# Side-chain changes in an antibody Fv against HicA

An arginine on a strand of the target stood out in the starting model, where acidic residues from both antibody chains converged on it. The target was the HicA toxin of a toxin-antitoxin system from Clostridia. All structures and binding effects described here were predicted by computation, not measured.

Target sequence: MSNLPHITGPELIRALQRLGFYVARRKGSHNFLPHVEDPTRVAVVATHNGETIPPGTLTAILRTAKITVEELRKYI

Starting Fv: VH: QITLKESGPTLVKPTQTLTLTCTVSGFSLTDYNVHWIRQPPGKALEWLGVIYLAGYARYNAAFMSRLTITKDNSKNQVVLTMNNMDPVDTATYYCARSEIDQLEFDYWGQGTLVTVSS VL: DIQMTQSPSSLSASVGDRVTITCKASQDIDDGLAWYQQKPGKAPKLLIYDASTRYTGVPDRFSGSGYGTDFTFTISSLQPEDIATYFCQQTYPTDGTFGQGTKLEIK

A model of the two together, with the target as the first chain:
């Protein structure tokens, strides 16, 4: 919870793709990213111009993707 | 300037293995996915597969038994290996990239024609 | 598997004409469709993505529309340099199926 990075949607998508996720579908500003090896690990990331992701939203994304904050930080 | 360039043999005999190299410039393989697509003469484009940022590959189901895609980020190279070539595999082979927030191919290599014949 | 069907397979038109090409998906793909231009001996170029968004540097005469299964590509006023084959591609999922192409010629 504490020490969450301040990142935008595009920055998170790039980090997720370095962690083995890929964009499988895009609808409007929303990107659907399953993991290549485990499709039950899924991130849904909205991209809004220049806006950082709210902390609660980021926490929820990391939970459904099954990624720790420490893992995420390695690829930012 | 963003470029992709395919290199490798232009003539392969039936049953042989094809190896093609895509050399990229102007972007990092840790930032963009790279795809292989082919086009038989006078026919539609066929997507072969992708290598993702993390180094995992996905393949078209029709080719997955014969196909391997790998990459070396430090050499800016993506390698396609296709086993057991047949004359029906004669095509122009392209590599192309996709951006992180787009699912379509914005930059393509010039392509290389590979002919499979005796 | 999603099948992409383009029509017509070939088309002749005069400079200044409005040209329309259609692409039909066998399943609902929302707006997950791209259009490419391929000139003889060259690699395809991306023109339109997300069904209607022009790629950077693409002239205004090129446009796209559609949602679901039926998509349209339009050249509002045909120019001599637009001689090419045009392809649609479904982009959902990312293993991307292409239409068979429409060869456009100038009368």
């Amino acid at each position: 919870m504490s020490n969450l990075p301040h990142i935008t949607g595009p920055e998170l998508i790039r980090a997720l793709q370095r962690l083995g996720f890929y964009v499988a579908r895009r609808k409007g500003s929303h990107n659907f990213l399953p993991h290549v090896e485990d499709p039950t690990r899924v991130a849904v990331v909205a991209t809004h111009n220049g806006e950082t992701i709210p902390p609660g939203t980021l926490t929820a994304i990391l939970r459904t993707a099954k990624i720790t904050v420490e893992e995420l930080r390695k690829y930012i | 300037q963003i470029t992709l360039k395919e290199s490798g043999p232009t003539l392969v005999k039936p049953t042989q293995t094809l190896t093609l190299t895509c050399t990229v410039s102007g972007f990092s393989l840790t930032d963009y996915n790279v795809h292989w697509i082919r086009q038989p003469p006078g026919k539609a484009l066929e997507w072969l597969g992708v290598i993702y940022l993390a180094g995992y590959a996905r393949y078209n189901a029709a080719f997955m038994s014969r196909l391997t895609i790998t990459k070396d980020n430090s050499k800016n190279q993506v390698v396609l290996t296709m086993n057991n070539m047949d004359p029906v595999d004669t095509a122009t082979y392209y590599c192309a990239r996709s951006e992180i927030d787009q699912l379509e191919f914005d930059y393509w290599g010039q392509g290389t024609l590979v002919t499979v014949s005796s | 598997d999603i099948q992409m069907t383009q029509s017509p397979s070939s088309l002749s038109a005069s400079v200044g004409d409005r040209v329309t090409i259609t692409c039909k998906a066998s399943q609902d793909i929302d707006d997950g469709l791209a259009w490419y231009q391929q000139k003889p001996g060259k690699a395809p170029k991306l023109l339109i993505y997300d069904a209607s968004t022009r790629y950077t540097g693409v002239p205004d005469r090129f446009s796209g529309s559609g949602y679901g299964t039926d998509f349209t590509f339009t050249i509002s006023s045909l120019q001599p340099e637009d001689i090419a084959t045009y392809f649609c591609q479904q982009t959902y999922p990312t293993d991307g199926t292409f239409g068979q192409g429409t060869k456009l010629e100038i009368k």

Binder residues are marked HC (heavy chain) or LC (light chain) and numbered sequentially along each chain; unmarked residues belong to the target. The arginine, R26, formed salt bridges with HC E104 and LC D50. Heavy-chain loops also covered the target helix bearing R14, Q17 and R18 and reached the loop residues Y22, V36 and E37. Each variant was compared with the baseline, the best design at that point.

## 1. HC D31->G

The HC D31->G variant was expected to bind more weakly than the baseline and was dropped. This CDR-H1 aspartate had formed salt bridges with target R14 and R18, whereas glycine made no lasting contact. Hydrogen bonds from other residues to target Q17 and E37 also disappeared, suggesting that charge pairing helped seat the heavy chain.

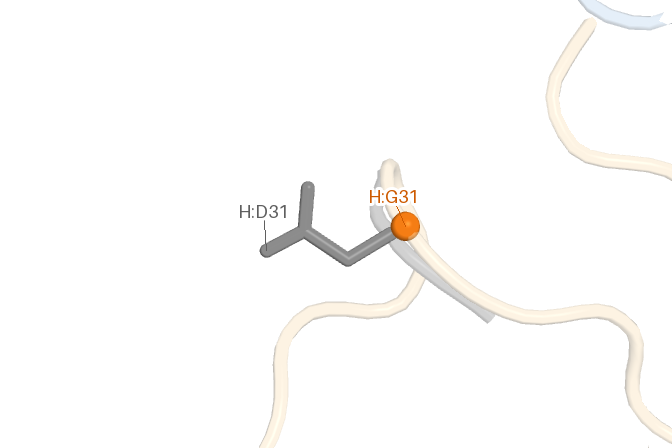
HC D31->G, with the old binder laid onto the new pose, the old side chain gray and the new orange; target residues, blue in close-ups, were too distant to draw. Here and below, any dashes link polar atoms that lie close in one sampled model; the text counts only contacts that most of the models share.

## 2. HC R58->H

After HC R58->H, predicted binding was about as before, and the baseline stood. Histidine lay against target Y22 as the CDR-H2 arginine had, although HC Y52 lost contact with target V36. Both side chains have flat groups that can rest on an aromatic ring, which may explain the tolerance.

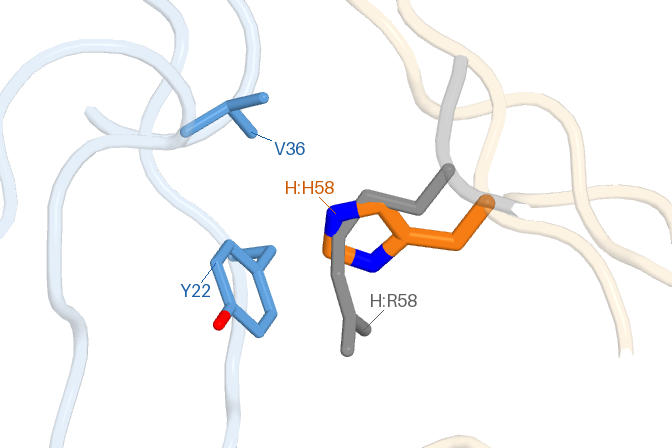
HC R58->H beside target Y22 and V36.

## 3. LC T94->L

For LC T94->L, the prediction was essentially no change in binding, so threonine stayed. In CDR-L3 it had rested against target A24, which leucine only grazed, and HC Y52 again lost target V36. The larger hydrophobic side chain apparently found no extra surface to cover.

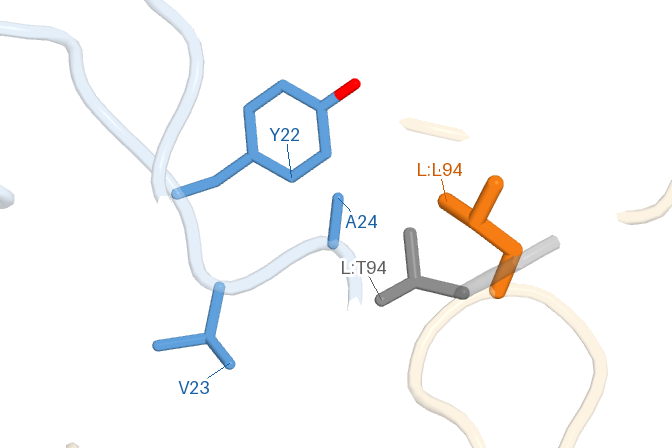
LC T94->L with target Y22, V23 and A24.

## 4. LC P93->T

The modelled effect of LC P93->T was improved target engagement, and this variant became the baseline. The CDR-L3 proline had only brushed target A24, and threonine was similarly peripheral to A24 and R25. The gains lay elsewhere: hydrogen bonds formed between the backbones of LC Y92 and target R26, from HC Q102 to R26, and from HC R58 to Y22, although HC Y52 lost V36. Removing the rigid proline may have let the loop align with the target strand.

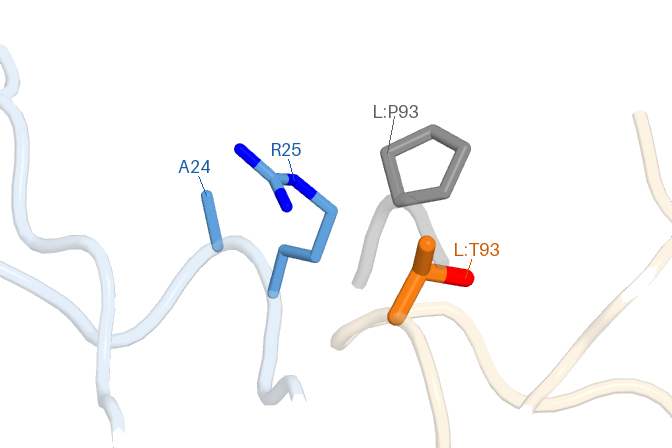
LC P93->T near target A24 and R25.

## 5. HC Y52->R

Binding of the HC Y52->R variant was expected to be weaker, and it was set aside. Arginine kept this CDR-H2 position in contact with target Y22, but HC R58 lost its hold on that ring and HC A54 lost its backbone hydrogen bond to target Q17. New contacts elsewhere with target R14 and V23 did not compensate. Another long, positive side chain near HC R58 may have unsettled the loop.

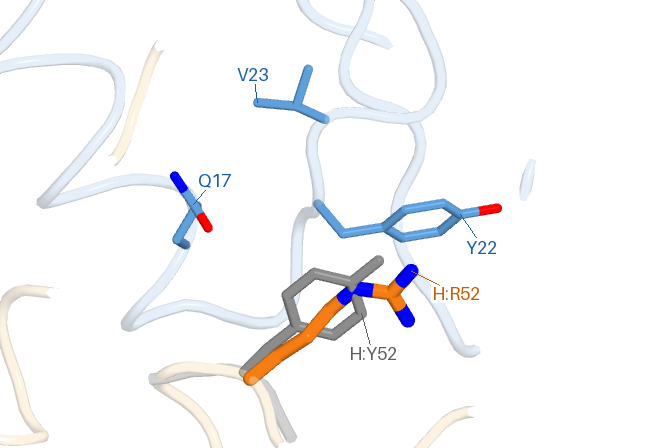
HC Y52->R with target Q17, Y22 and V23.

## 6. HC L103->Y

After HC L103->Y, the Fv was predicted to bind far more loosely, so leucine was retained. This CDR-H3 residue had lain against target R26. Tyrosine instead contacted target V23 and hydrogen-bonded to its backbone, while HC I100 lost target P10. The bulky ring probably displaced the loop at a cost that outweighed the new bond.

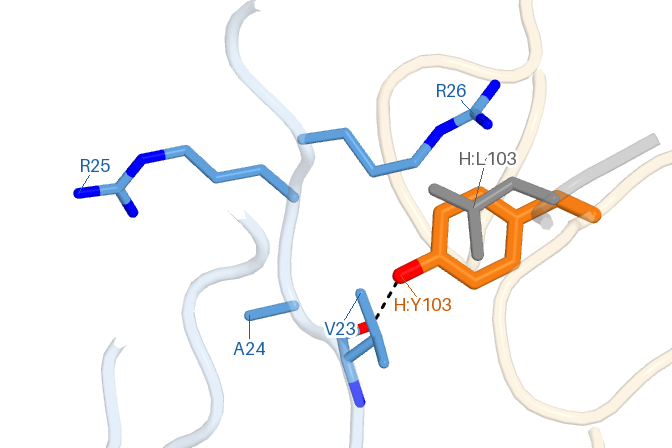
HC L103->Y with target V23, A24, R25 and R26.

## 7. LC T94->S

For LC T94->S, the prediction was better binding, and the change was carried forward. In the baseline, threonine had hydrogen-bonded to the backbone of target V23 and paired its own backbone with that of A24. Serine gave up the V23 bond but kept the pairing and settled against A24. HC L103 also gained contact with target V23, and LC D30 with K27. Losing the methyl group plausibly allowed a closer fit to the strand.

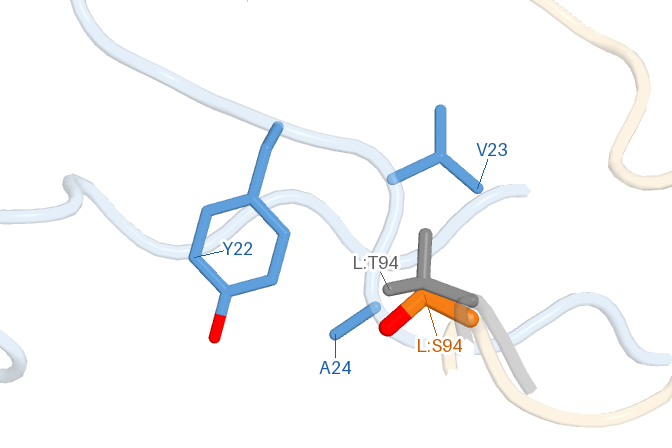
LC T94->S with target Y22, V23 and A24.

## 8. LC Y55->F

Computed engagement with LC Y55->F was comparable to the baseline, which was kept. Neither aromatic residue at this CDR-L2 position contacted the target persistently, so the hydroxyl presumably mattered little. LC D30 lost its close fit against target K27 without evident cost.

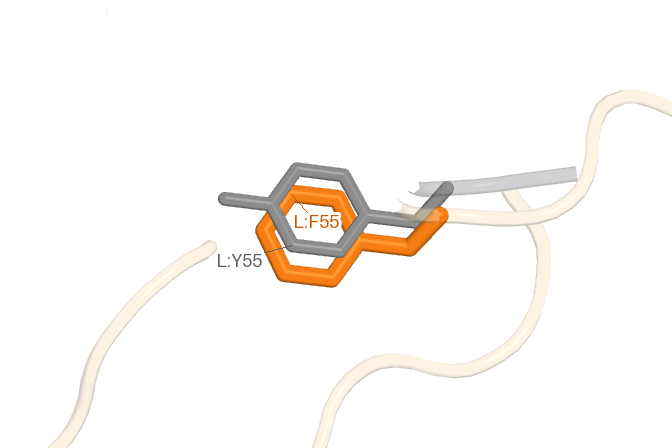
LC Y55->F, with no target residue near enough to draw.

## 9. HC R58->Y

The HC R58->Y variant was expected to bind far more weakly and was discarded. Arginine had rested on target Y22, whereas tyrosine found no stable contact. Since histidine had been tolerated, the size or shape of tyrosine seemed a likelier cause than the loss of charge.

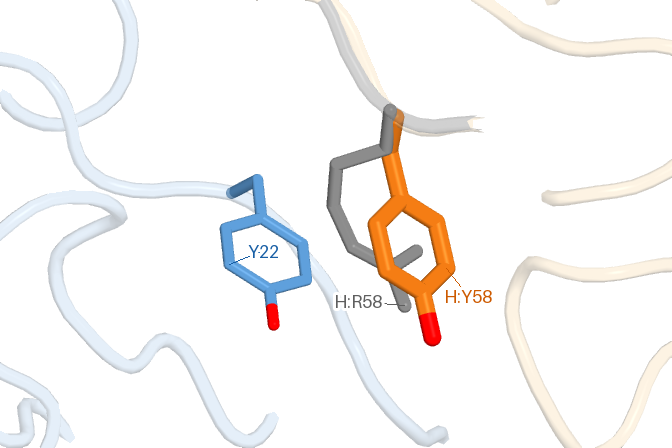
HC R58->Y beside target Y22.

## 10. HC Y52->G

After HC Y52->G, the Fv was predicted to bind more tightly, and this became the baseline. Glycine gave up the tyrosine's contact with target Y22, and LC D30 eased away from K27, but HC Y56 now reached target H35. Together with the arginine result, this suggested that space or backbone freedom here served CDR-H2 better than a large side chain touching Y22.

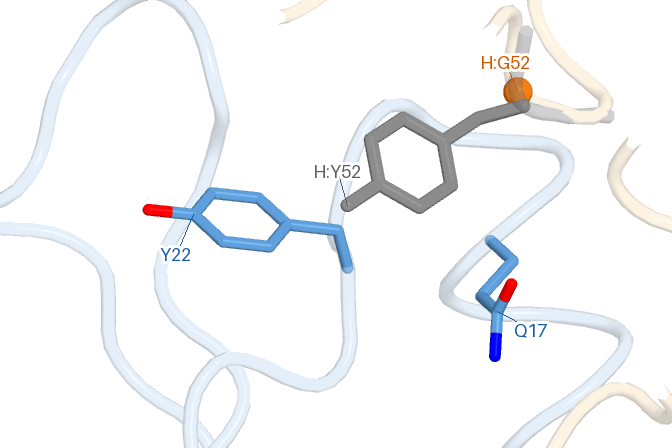
HC Y52->G with target Q17 and Y22.

## 11. LC T91->F

For LC T91->F, the prediction was worse binding, and the change was not kept. Like the CDR-L3 threonine, phenylalanine only skimmed target R26, while HC I100 stopped nestling against target Q17. The ring may have crowded the neighbouring CDR-H3 without adding useful contact.

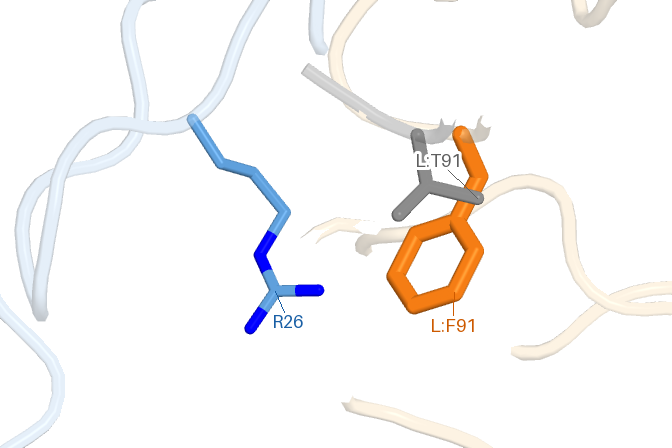
LC T91->F near target R26.

## 12. HC L103->E

The modelled effect of HC L103->E was reduced engagement, leaving the baseline in place. Leucine had by now contacted both target V23 and R26. Glutamate scarcely reached V23 and formed no salt bridge with R26 despite its opposite charge. With tyrosine also disfavoured, the position appeared to suit a medium-sized aliphatic side chain.

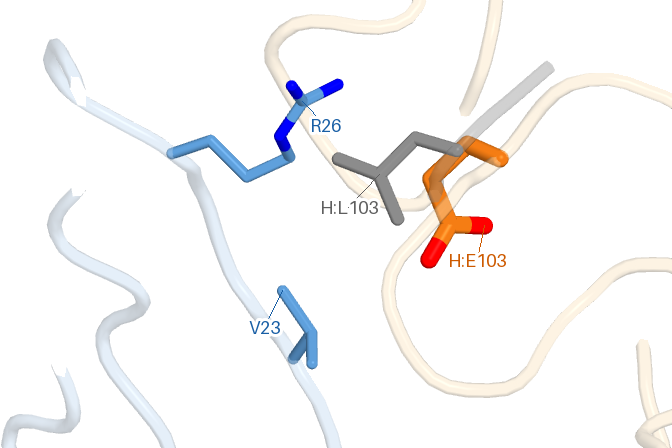
HC L103->E with target V23 and R26.

## 13. HC L53->I

The HC L53->I variant was expected to bind more weakly and was dropped. The CDR-H2 leucine had spanned target Q17 and R18, but isoleucine reached only Q17. Target R18 also lost its hydrogen bond with HC T30 and its salt bridge with HC D31, and Q17 lost its hydrogen bond with HC N33. Branching nearer the backbone may have disturbed this polar network along the helix.

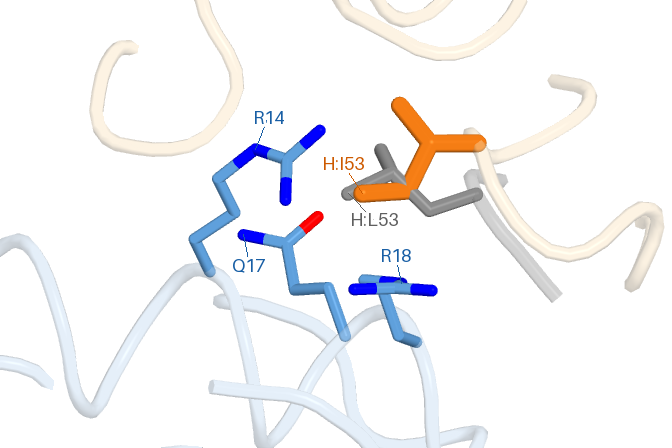
HC L53->I with target R14, Q17 and R18.

## 14. HC R58->Y

After HC R58->Y, now made on the baseline carrying HC G52, predicted binding was looser, and arginine stayed. This time tyrosine preserved the contact with target Y22, so the contacts did not explain the decline.

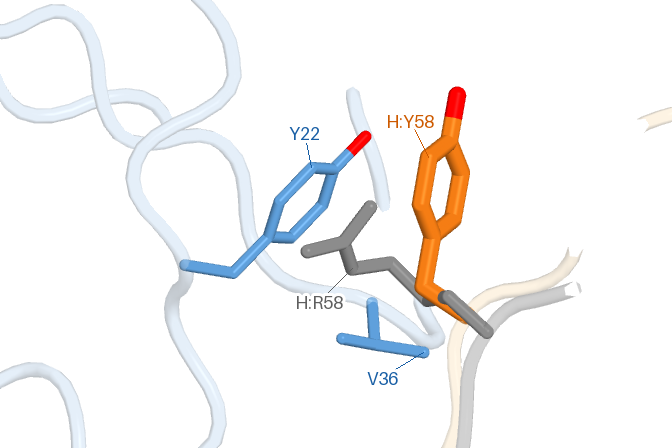
HC R58->Y with target Y22 and V36.

## 15. HC Y56->L

For HC Y56->L, the prediction was little change in binding, and tyrosine was retained. Leucine held target V36 and E37 but lost G20, H35 and the hydrogen bond to E37. Nonpolar contact with V36 and E37 may have been enough at this CDR-H2 position, which also cast doubt on the H35 contact as the reason for the gain in variant 10.

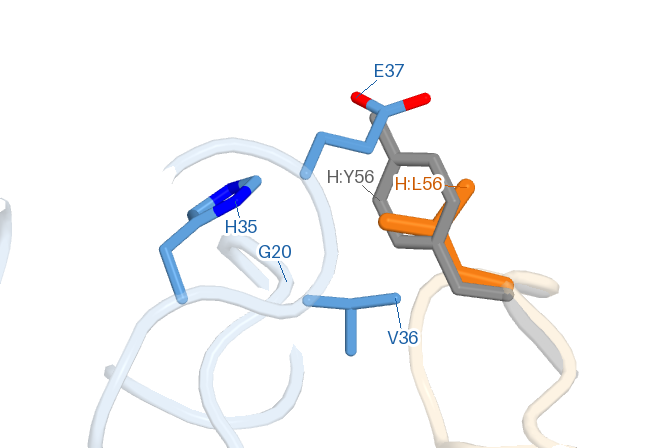
HC Y56->L with target G20, H35, V36 and E37.

## 16. HC Q102->Y

Computed engagement fell with HC Q102->Y, and the change was not adopted. The CDR-H3 glutamine had only lightly touched target R26. Tyrosine pressed against it, but HC I100 lost its close fit to target Q17. As in variant 11, an added ring near R26 may have shifted CDR-H3 on the helix.

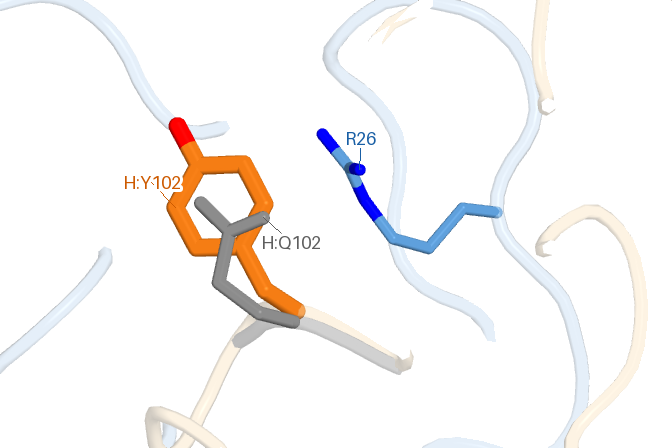
HC Q102->Y beside target R26.

## Final design and target preferences

The best design combined LC P93->T, LC T94->S and HC Y52->G. It was predicted to bind far better than the starting Fv, and its interface was modelled with confidence.

Final Fv: VH: QITLKESGPTLVKPTQTLTLTCTVSGFSLTDYNVHWIRQPPGKALEWLGVIGLAGYARYNAAFMSRLTITKDNSKNQVVLTMNNMDPVDTATYYCARSEIDQLEFDYWGQGTLVTVSS VL: DIQMTQSPSSLSASVGDRVTITCKASQDIDDGLAWYQQKPGKAPKLLIYDASTRYTGVPDRFSGSGYGTDFTFTISSLQPEDIATYFCQQTYTSDGTFGQGTKLEIK

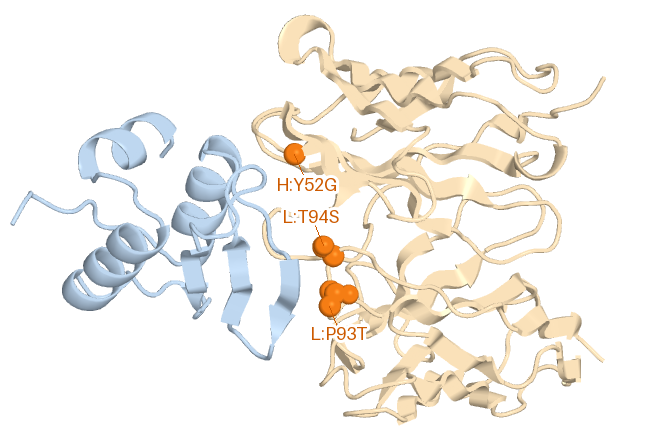
The final complex, with the target pale blue, the binder pale orange and side chains that differ from the start as orange spheres.

Along the target helix, the predictions favoured an acidic residue at HC 31 to pair with R14 and R18, and leucine at HC 53 to span Q17 and R18. HC I100, never varied, covered P10, I13, R14 and Q17. At the target loops, they favoured arginine or histidine at HC 58 against Y22, tyrosine or leucine at HC 56 against V36 and E37, and glycine at HC 52.

Along the strand, they favoured leucine at HC 103 against V23 and R26, threonine over proline at LC 93, and a small serine at LC 94, with the CDR-L3 backbone bonded to A24 and R26. The acidic LC D50 and LC D30, also never varied, paired with R26 and K27 respectively.

The changes to avoid, by these predictions, were stripping away the HC 31 side chain, β-branching at HC 53, arginine at HC 52, glutamate at HC 103, and large aromatic rings at HC 58, HC 102, HC 103 or LC 91. Overall, the models favoured acidic partners for this basic site and compact loop residues that left room for a close fit.